# Interface edits in a nanobody directed at an AraC family regulator

The target is an AraC family transcriptional regulator from Caballeronia, possibly a single domain of it.

Target sequence: MSQSHFSRAFKNATGQPPHFCLTTERLKFAQSMLSEGTLPLIDVAARAGFQTQQHFTEVFHRYVGSTPRAFRLANARSKRR

Starting nanobody, numbered sequentially along the chain: DVQLVESGGGLVQPGGSLRLSCAASGRTYDIILSGWFRQAPGKEREFVVAIALLGGTKDAVSLEGRFTISRDNAKNTVYLQINSLRPEDTAVYYCASAGPGKGLSFEDPSEYDYWGQGTLVTVSS

Predicted starting complex, target first:
């Protein structure tokens, strides 16, 4: 099943994709939440489809190159204050 | 199934600059991490800098920010910009890349699945 089909079909119940098929889609969603708001990291992890904050942090770091906390801090400093 | 080819090495003067290129071919859609390592004569291979698929970079603290990585996705090419060159930067520079995996250490060569043959940078003394 294609990436774009899954990505486009989600958004009905919680604002999350019903099935995150690709880790990159989950992490891009997480990046947008981290850039736009102040949700606690545990809530960002859950909304991005991760069972634990620790696993979310590990995967986020692998694909993004920084921790979710560091990403949020860097994003807040560069533009939004 | 991913091939990496470095280019751009050569002889440079101290204080000069050089840009290395790493062209990737094959199954490049699996790459989530790209990096540069170097090996000077008589030394172990050492981490220089890396870039993650979703944007973040990490560089070796000891290199004082003189090494910058960038990526051109349209060309499947990663670059290393080396500034303020010193004789101790003389080394063979290796491009490396990794697909999805379990490690969290960008600095660890064992985290990288594919390696180029290397390009020699010589800084005159």
């Amino acid at each position: 099943m294609s990436q774009s089909h899954f990505s486009r079909a989600f958004k009905n119940a919680t604002g999350q994709p019903p099935h995150f098929c690709l880790t990159t889609e989950r992490l891009k969603f997480a990046q947008s939440m981290l850039s736009e708001g102040t949700l606690p990291l545990i809530d960002v992890a859950a909304r991005a489809g991760f069972q634990t904050q620790q696993h979310f942090t590990e995967v986020f770091h692998r694909y993004v190159g920084s921790t979710p906390r560091a990403f949020r801090l860097a994003n807040a400093r560069s533009k939004r204050r | 199934d991913v091939q990496l080819v470095e280019s751009g090495g050569g002889l440079v003067q101290p204080g000069g600059s050089l840009r290395l290129s790493c062209a990737a071919s094959g199954r490049t859609y699996d790459i989530i991490l790209s990096g540069w390592f170097r090996q000077a004569p008589g030394k172990e291979r050492e981490f220089v800098v890396a870039i993650a698929l979703l944007g973040g970079t990490k560089d070796a603290v000891s290199l004082e920010g003189r090494f910058t990585i960038s990526r051109d996705n349209a060309k499947n090419t990663v670059y290393l910009q080396i500034n303020s060159l010193r004789p101790e930067d003389t080394a063979v520079y290796y491009c490396a890349s990794a697909g999805p995996g379990k490690g969290l250490s960008f600095e660890d060569p064992s985290e990288y699945d594919y390696w180029g043959q290397g390009t020699l940078v010589t800084v005159s003394s």

All structures and binding effects described here are computed predictions rather than measurements.

## The CDR3 and CDR2 loops

The first variant changes the binder's proline 100 to arginine in CDR3, where the proline grazes target Arg62 and Tyr63. This edit is expected to lower affinity, so the starting design remains the template, the best design so far. Arg100 rests against target Phe20, and binder Lys102 gains a backbone hydrogen bond to target Arg62. An added positive charge near Arg62 may cost more than these contacts return.

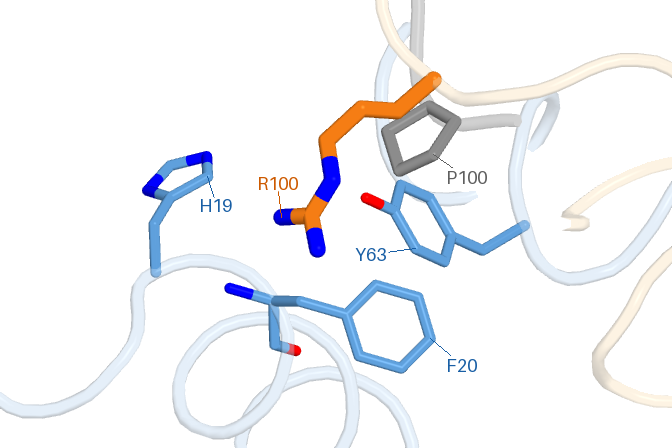
Proline 100 to arginine, with the old side chain gray, the new one orange, and target His19, Phe20 and Tyr63 blue. Each close-up shows one of several predicted models, with close polar atoms joined by dashes; the text counts only contacts that most of the models share.

In CDR2, leucine 54 to isoleucine is paired with glycine 56 to threonine. Leu54 lies among target Leu27, Lys28, Tyr63 and Val64, and its backbone hydrogen-bonds to Gln31 and the main chain of Tyr63. Gly56 shares a main-chain hydrogen bond with target Val64. Applied to the template, the pair is predicted to disfavor binding strongly. No reliable complex emerges. Both new side chains branch close to the backbone and could disturb these bonds.

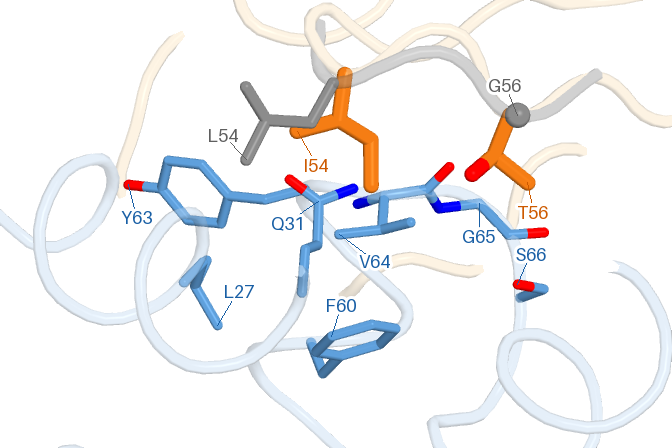
Leucine 54 to isoleucine and glycine 56 to threonine, overlaid on the template's pose near target Gln31, Tyr63 and Val64.

Leucine 54 to phenylalanine alters the same contact, together with glycine 99 to leucine, where the glycine backbone hydrogen-bonds to target Arg62. This variant is likely to bind far less avidly than the template. Its placement is uncertain, and crowding by either larger side chain is plausible.

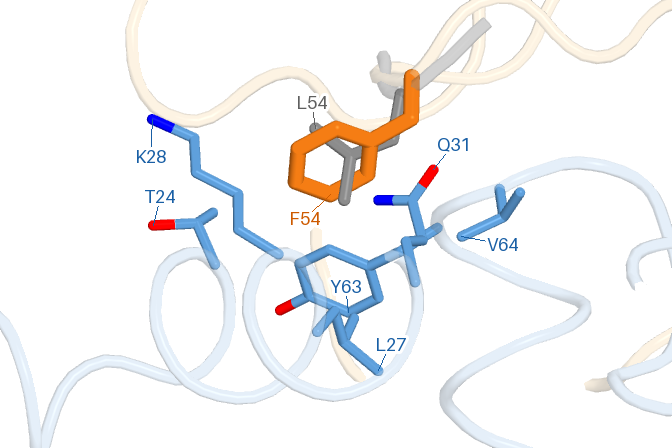
Leucine 54 to phenylalanine among target Leu27, Lys28, Tyr63 and Val64.

Within CDR3, glycine 101 to phenylalanine accompanies phenylalanine 106 to leucine. Gly101 brushes target Arg62, while Phe106 lies against target His61 and Gly65. With these edits, the modelled association seems to deteriorate. No dependable pose is found, so loss of the ring beside His61 is only one possible cause.

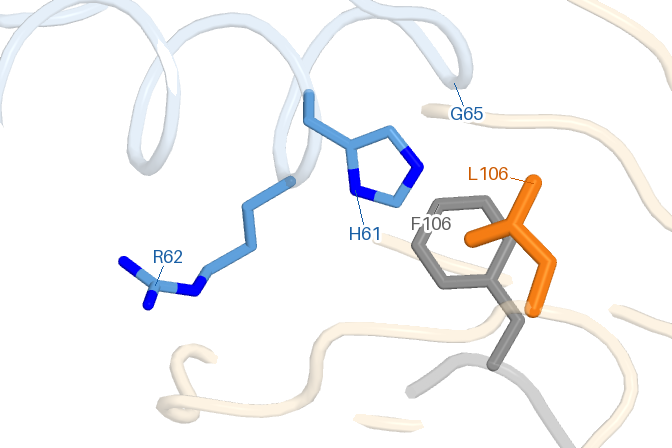
Phenylalanine 106 to leucine beside target His61, Arg62 and Gly65.

Glycine 101 to tryptophan is next combined with leucine 104 to histidine, replacing a leucine that contacts target Glu58 and His61. What the pair produces in the prediction is essentially unaltered binding, and the template is kept. Trp101 finds no lasting partner, and His104 settles against target Arg62. The tryptophan is probably tolerated because it stays clear of the interface.

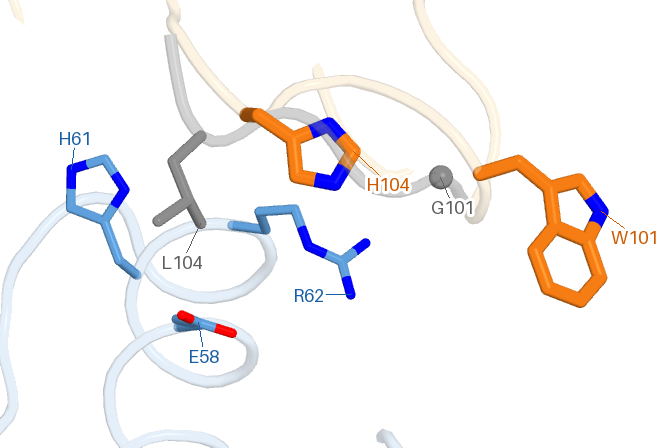
Glycine 101 to tryptophan and leucine 104 to histidine, with target Glu58, His61 and Arg62.

Another variant joins glycine 55 to tyrosine with phenylalanine 106 to glutamate. Gly55 only skims target Val64, whereas Phe106 meets target His61 and Gly65. Under this variant, interaction is predicted to be heavily disfavored. The binder cannot be placed reliably, perhaps because of bulk in the CDR2 turn or a charge in place of an aromatic contact.

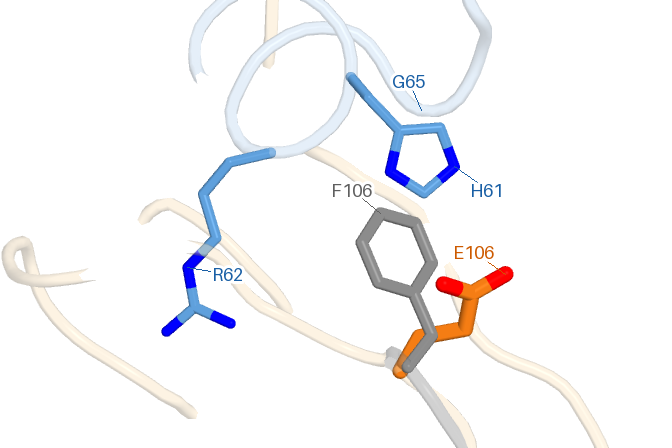
Phenylalanine 106 to glutamate, overlaid on the template's pose near target His61, Arg62 and Gly65.

## Position 104 and the CDR2 turn

Leucine 104 to histidine now appears alone, at the contact with target Glu58 and His61. The edit is expected to leave affinity about intact. His104 again lies against target Arg62, apparently exchanging one modest contact for another.

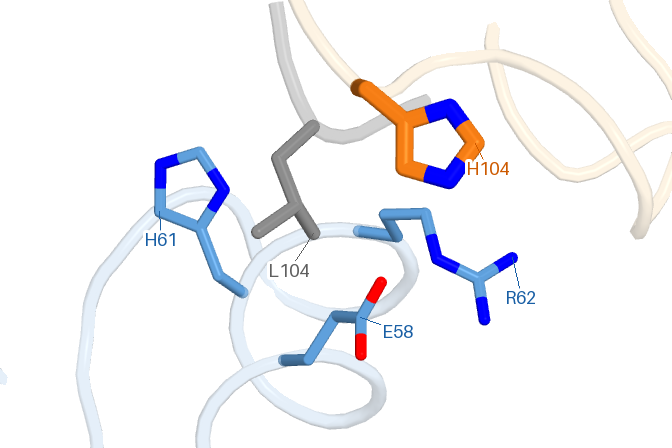
Leucine 104 to histidine beside target Glu58, His61 and Arg62.

Glycine 55 to serine adds a small polar side chain where the binder just reaches target Val64. Applied to the template, it is computed to be roughly binding-neutral. Ser55 lightly touches target Tyr63 and Val64, and binder Gly56 loses its main-chain bond to Val64, which suggests that this bond is dispensable.

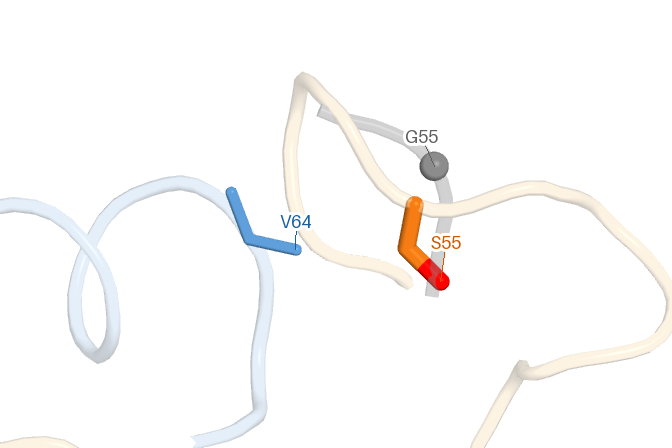
Glycine 55 to serine near target Val64, with the old binder overlaid on the new pose.

Leucine 104 to glycine removes the side chain that meets target Glu58 and His61. This variant is likely to bind about as well as the template, which is still the starting design. Gly104 scarcely reaches target His61 and Arg62, and binder Leu54 loses contact with target Lys28. The side chain at 104 therefore appears to contribute little.

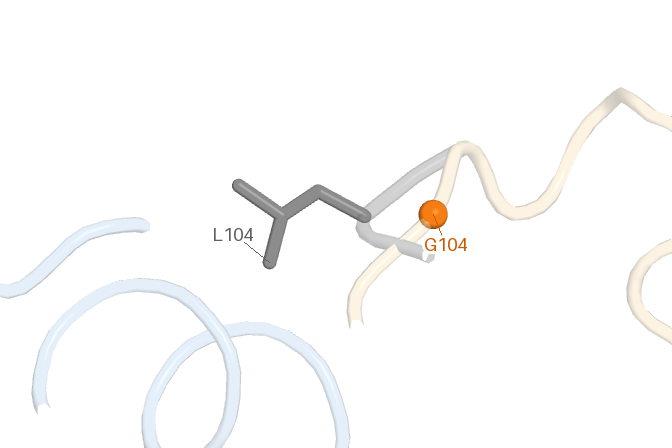
Leucine 104 to glycine, with the old binder overlaid on the new pose.

Leucine 54 to tryptophan and glycine 55 to leucine enlarge two neighbors, the first nestled by target Leu27 and Tyr63, the second at the edge of Val64. With both edits, the predicted association deteriorates sharply. No credible binding geometry results, possibly because the enlarged turn cannot approach closely enough to make its backbone bonds.

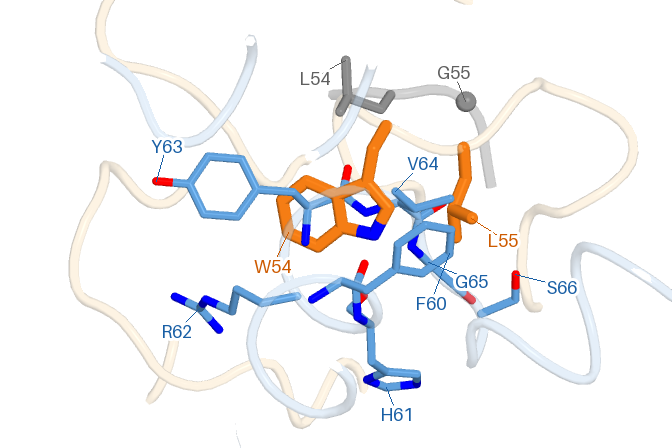
Leucine 54 to tryptophan and glycine 55 to leucine, overlaid on the template's pose near target Tyr63, Val64 and Gly65.

## CDR2 against target Tyr63, Val64 and Gly65

Alanine 52 to tryptophan replaces a methyl group that rests on target Val64. The edit is expected to raise affinity, and this variant becomes the template. Trp52 spreads over target Tyr63, Val64 and Gly65. Binder Leu53 and Gly56 lose their main-chain bonds to the target, and Phe106 parts from target Gly65. The broad indole probably buries enough surface to outweigh these losses, helped by the exposed backbone at Gly65.

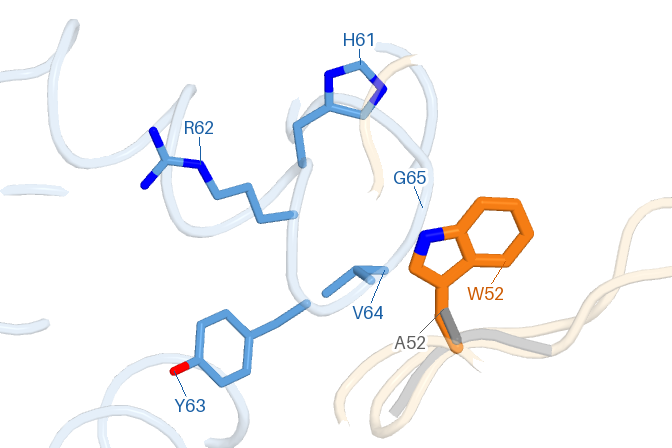
Alanine 52 to tryptophan beside target Tyr63, Val64 and Gly65, with the old binder overlaid on the new pose.

Leucine 54 to isoleucine is then made singly. In this template, Leu54 touches target Thr24 as well as Leu27, Lys28, Tyr63 and Val64, and keeps its backbone bonds. Applied here, the edit strongly disfavors predicted binding, leaving no trustworthy pose. Because the two residues are isomers, the site seems to select for shape as well as hydrophobicity.

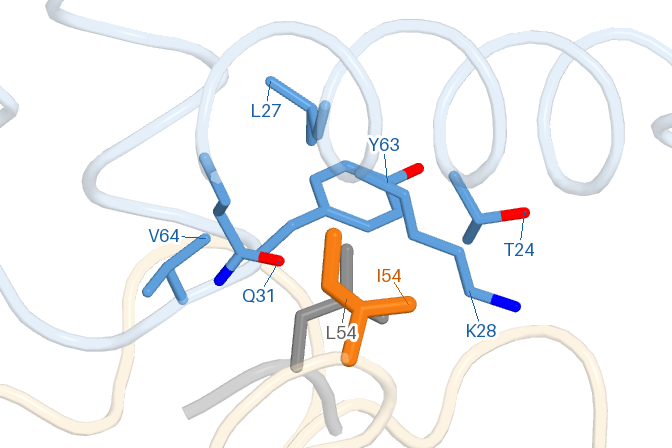
Leucine 54 to isoleucine among target Thr24, Leu27, Lys28, Tyr63 and Val64.

Tryptophan 52 to glutamine comes with glycine 55 to leucine. The tryptophan covers target Tyr63 through Gly65, and the glycine brushes Tyr63 and Val64. The variant is likely to bind much less avidly than the template, and its position is unresolved. Loss of the aromatic surface, crowding at 55, or both could be responsible.

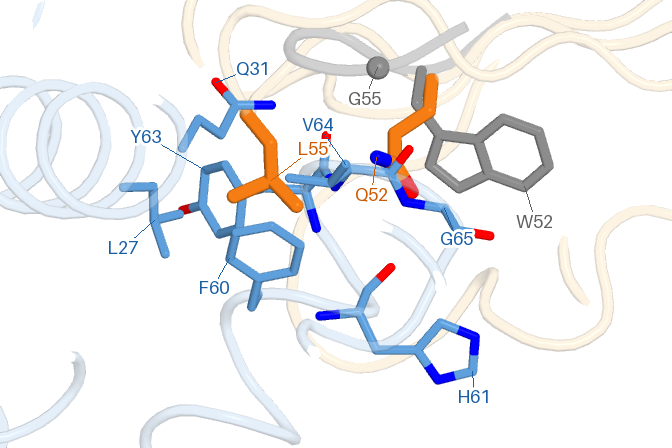
Tryptophan 52 to glutamine and glycine 55 to leucine, overlaid on the template's pose near target Tyr63, Val64 and Gly65.

## The loops around target Phe20 and Tyr63

Isoleucine 32 to valine shortens a CDR1 residue lying against target Phe20, Arg62 and Tyr63, while tryptophan 52 to alanine removes the indole from target Tyr63 through Gly65. With these edits, the modelled association seems to weaken. Val32 keeps the same partners, but Ala52 reaches only Val64, although backbone bonds return at binder Leu53, Gly56 and Gly99. Given its earlier effect alone, position 52 is the likelier cause.

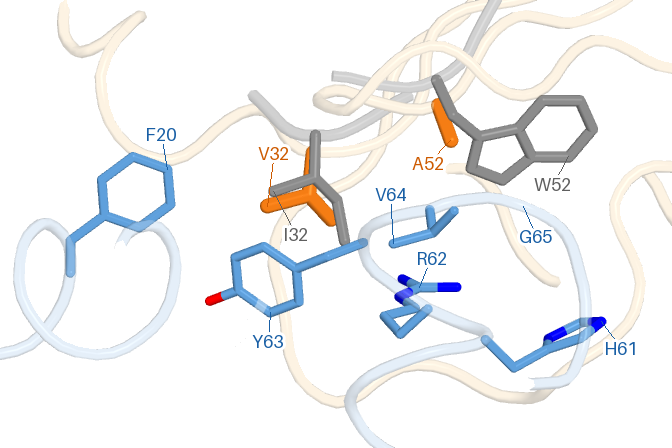
Isoleucine 32 to valine and tryptophan 52 to alanine, with target Phe20, Arg62, Tyr63 and Val64.

Leucine 54 to threonine alters the contact around target Leu27 and Val64, and proline 100 to tryptophan replaces a residue that skims target Phe20, Arg62 and Tyr63. What this produces is far weaker predicted binding, with no well-defined complex. Threonine is shorter and more polar than leucine and branches like isoleucine, so it may fit poorly, though Trp100 could also contribute.

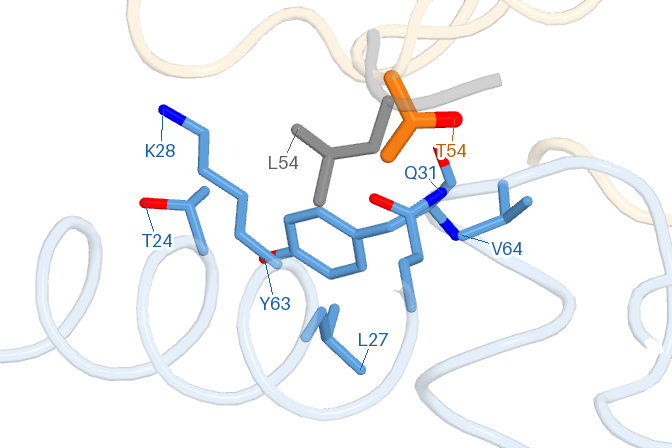
Leucine 54 to threonine, overlaid on the template's pose among target Leu27, Lys28, Tyr63 and Val64.

Isoleucine 32 to tyrosine and leucine 53 to tyrosine replace two aliphatic residues on target Tyr63, with Ile32 also meeting Phe20 and Arg62. Under this variant, interaction is expected to be greatly disfavored. Yet Tyr32 keeps those partners and hydrogen-bonds to Tyr63, Tyr53 reaches target Phe20 and Thr24, and main-chain bonds return at binder positions 53 and 56. The contacts do not explain the result.

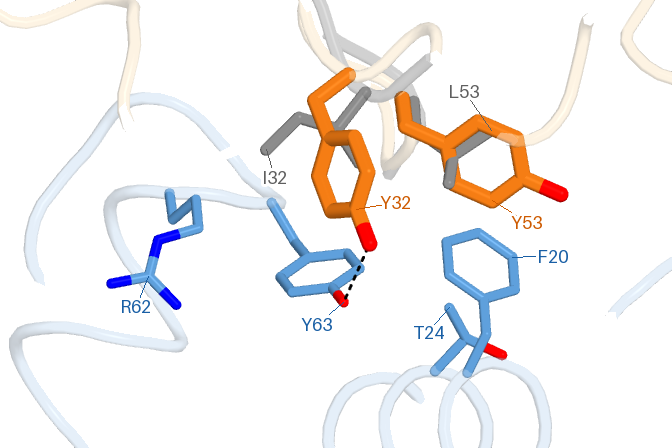
Isoleucine 32 to tyrosine and leucine 53 to tyrosine, with target Phe20, Thr24, Arg62 and Tyr63.

Tyrosine 29 to arginine is combined with isoleucine 32 to valine. Tyr29 lies against target Gln16 and makes a backbone hydrogen bond to it, while Ile32 meets target Phe20, Arg62 and Tyr63. The pair is expected to raise affinity, and both edits enter the template. Arg29 has no persistent contact, Val32 retains only Tyr63, and binder Pro100 now presses on that same tyrosine. A smaller residue at 32 may let CDR3 settle closer, but neither edit can be credited separately.

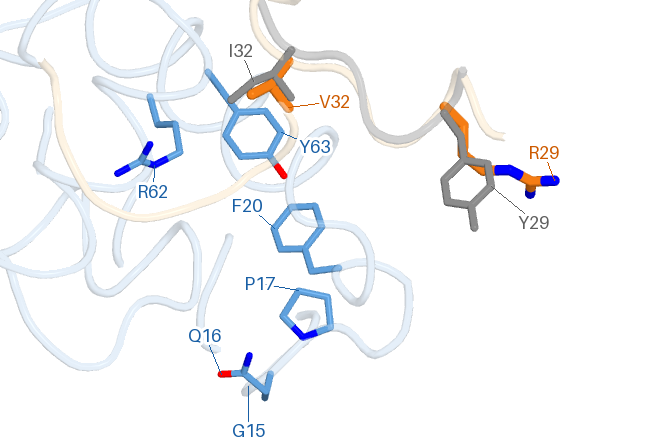
Tyrosine 29 to arginine and isoleucine 32 to valine, with target Gln16, Phe20, Arg62 and Tyr63.

Aspartate 30 to glycine accompanies proline 100 to glutamate. Asp30 has no stable partner on the target, and Pro100 rests on target Tyr63. Applied to the template, these edits are predicted to favor binding, and both are carried forward. Glu100 lies against target Phe20 and hydrogen-bonds to Tyr63, while Phe20 also gains packing from binder Leu53 and a light touch from Gly30. A carboxylate may suit the neighborhood of target Arg62, and glycine may relax CDR1, but their shares are unknown.

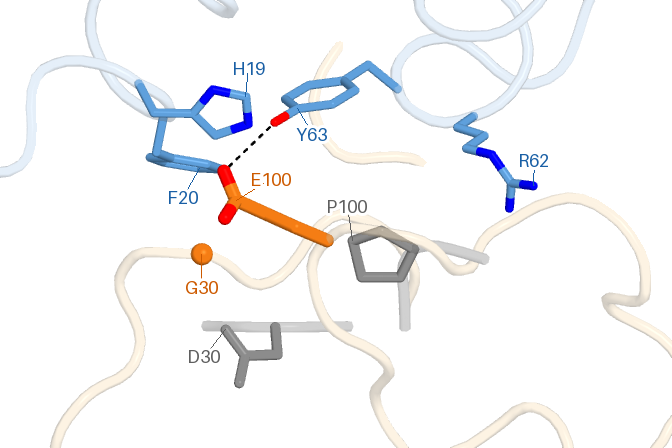
Aspartate 30 to glycine and proline 100 to glutamate, with target His19, Phe20, Arg62 and Tyr63.

Leucine 54 to glutamine places an amide where leucine meets target Leu27, Lys28, Tyr63 and Val64. This variant is likely to bind far less avidly than the template and is not retained. No convincing pose remains, plausibly because burying a polar group in this largely nonpolar site is costly.

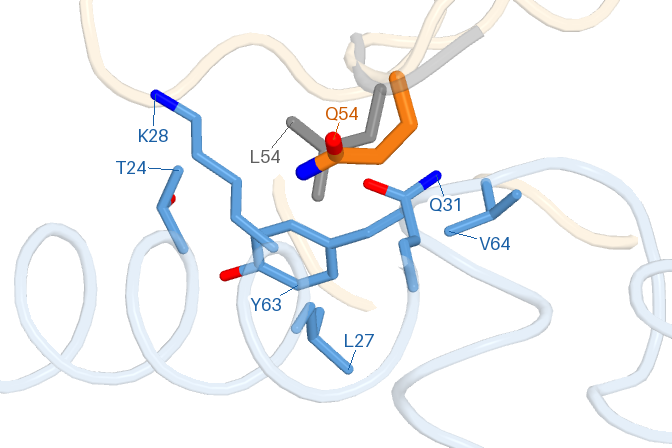
Leucine 54 to glutamine, overlaid on the template's pose among target Leu27, Lys28, Tyr63 and Val64.

## The interface as a whole

The best design carries tyrosine 29 to arginine, aspartate 30 to glycine, isoleucine 32 to valine, alanine 52 to tryptophan and proline 100 to glutamate. Its predicted binding is far better than that of the starting nanobody, and its interface is modelled with confidence.

Final sequence: DVQLVESGGGLVQPGGSLRLSCAASGRTRGIVLSGWFRQAPGKEREFVVAIWLLGGTKDAVSLEGRFTISRDNAKNTVYLQINSLRPEDTAVYYCASAGEGKGLSFEDPSEYDYWGQGTLVTVSS

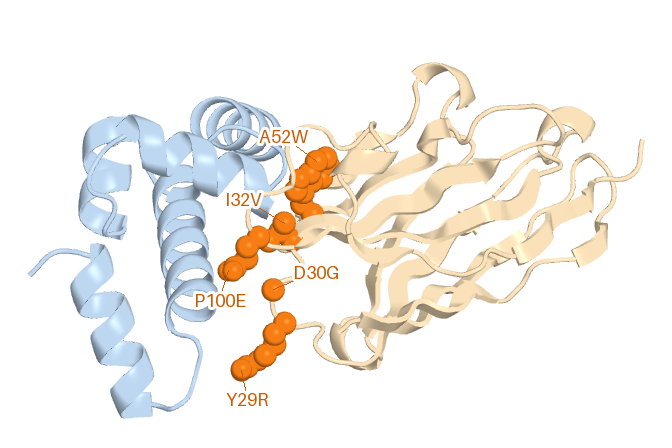
The final complex, with the target pale blue, the binder pale orange, and side chains that differ from the start as orange spheres.

The predictions favor a binder that surrounds target Tyr63 with all three loops. CDR2 supplies the core: leucine at 54 against target Leu27, Lys28, Tyr63 and Val64, its backbone bonded to Gln31 and Tyr63, and a broad aromatic at 52 across Tyr63 through Gly65. Binder Leu53 and Glu100 each bridge target Phe20 and Tyr63, and the backbones of binder Gly101 and Lys102 bond to target Arg62. A small aliphatic at 32 and glutamate at 100 are favored in combination with Gly30 and with Arg29, which rests on target Gln16 in the final complex.

Binder position 104 tolerates histidine or glycine, and 55 tolerates serine. The predictions argue most firmly against replacing Leu54, even with its isomer, and they also disfavor arginine at 100. On the weaker evidence of paired edits, they discourage bulk at 55, tyrosines at 32 and 53 together, and removal of the aromatic ring at 106.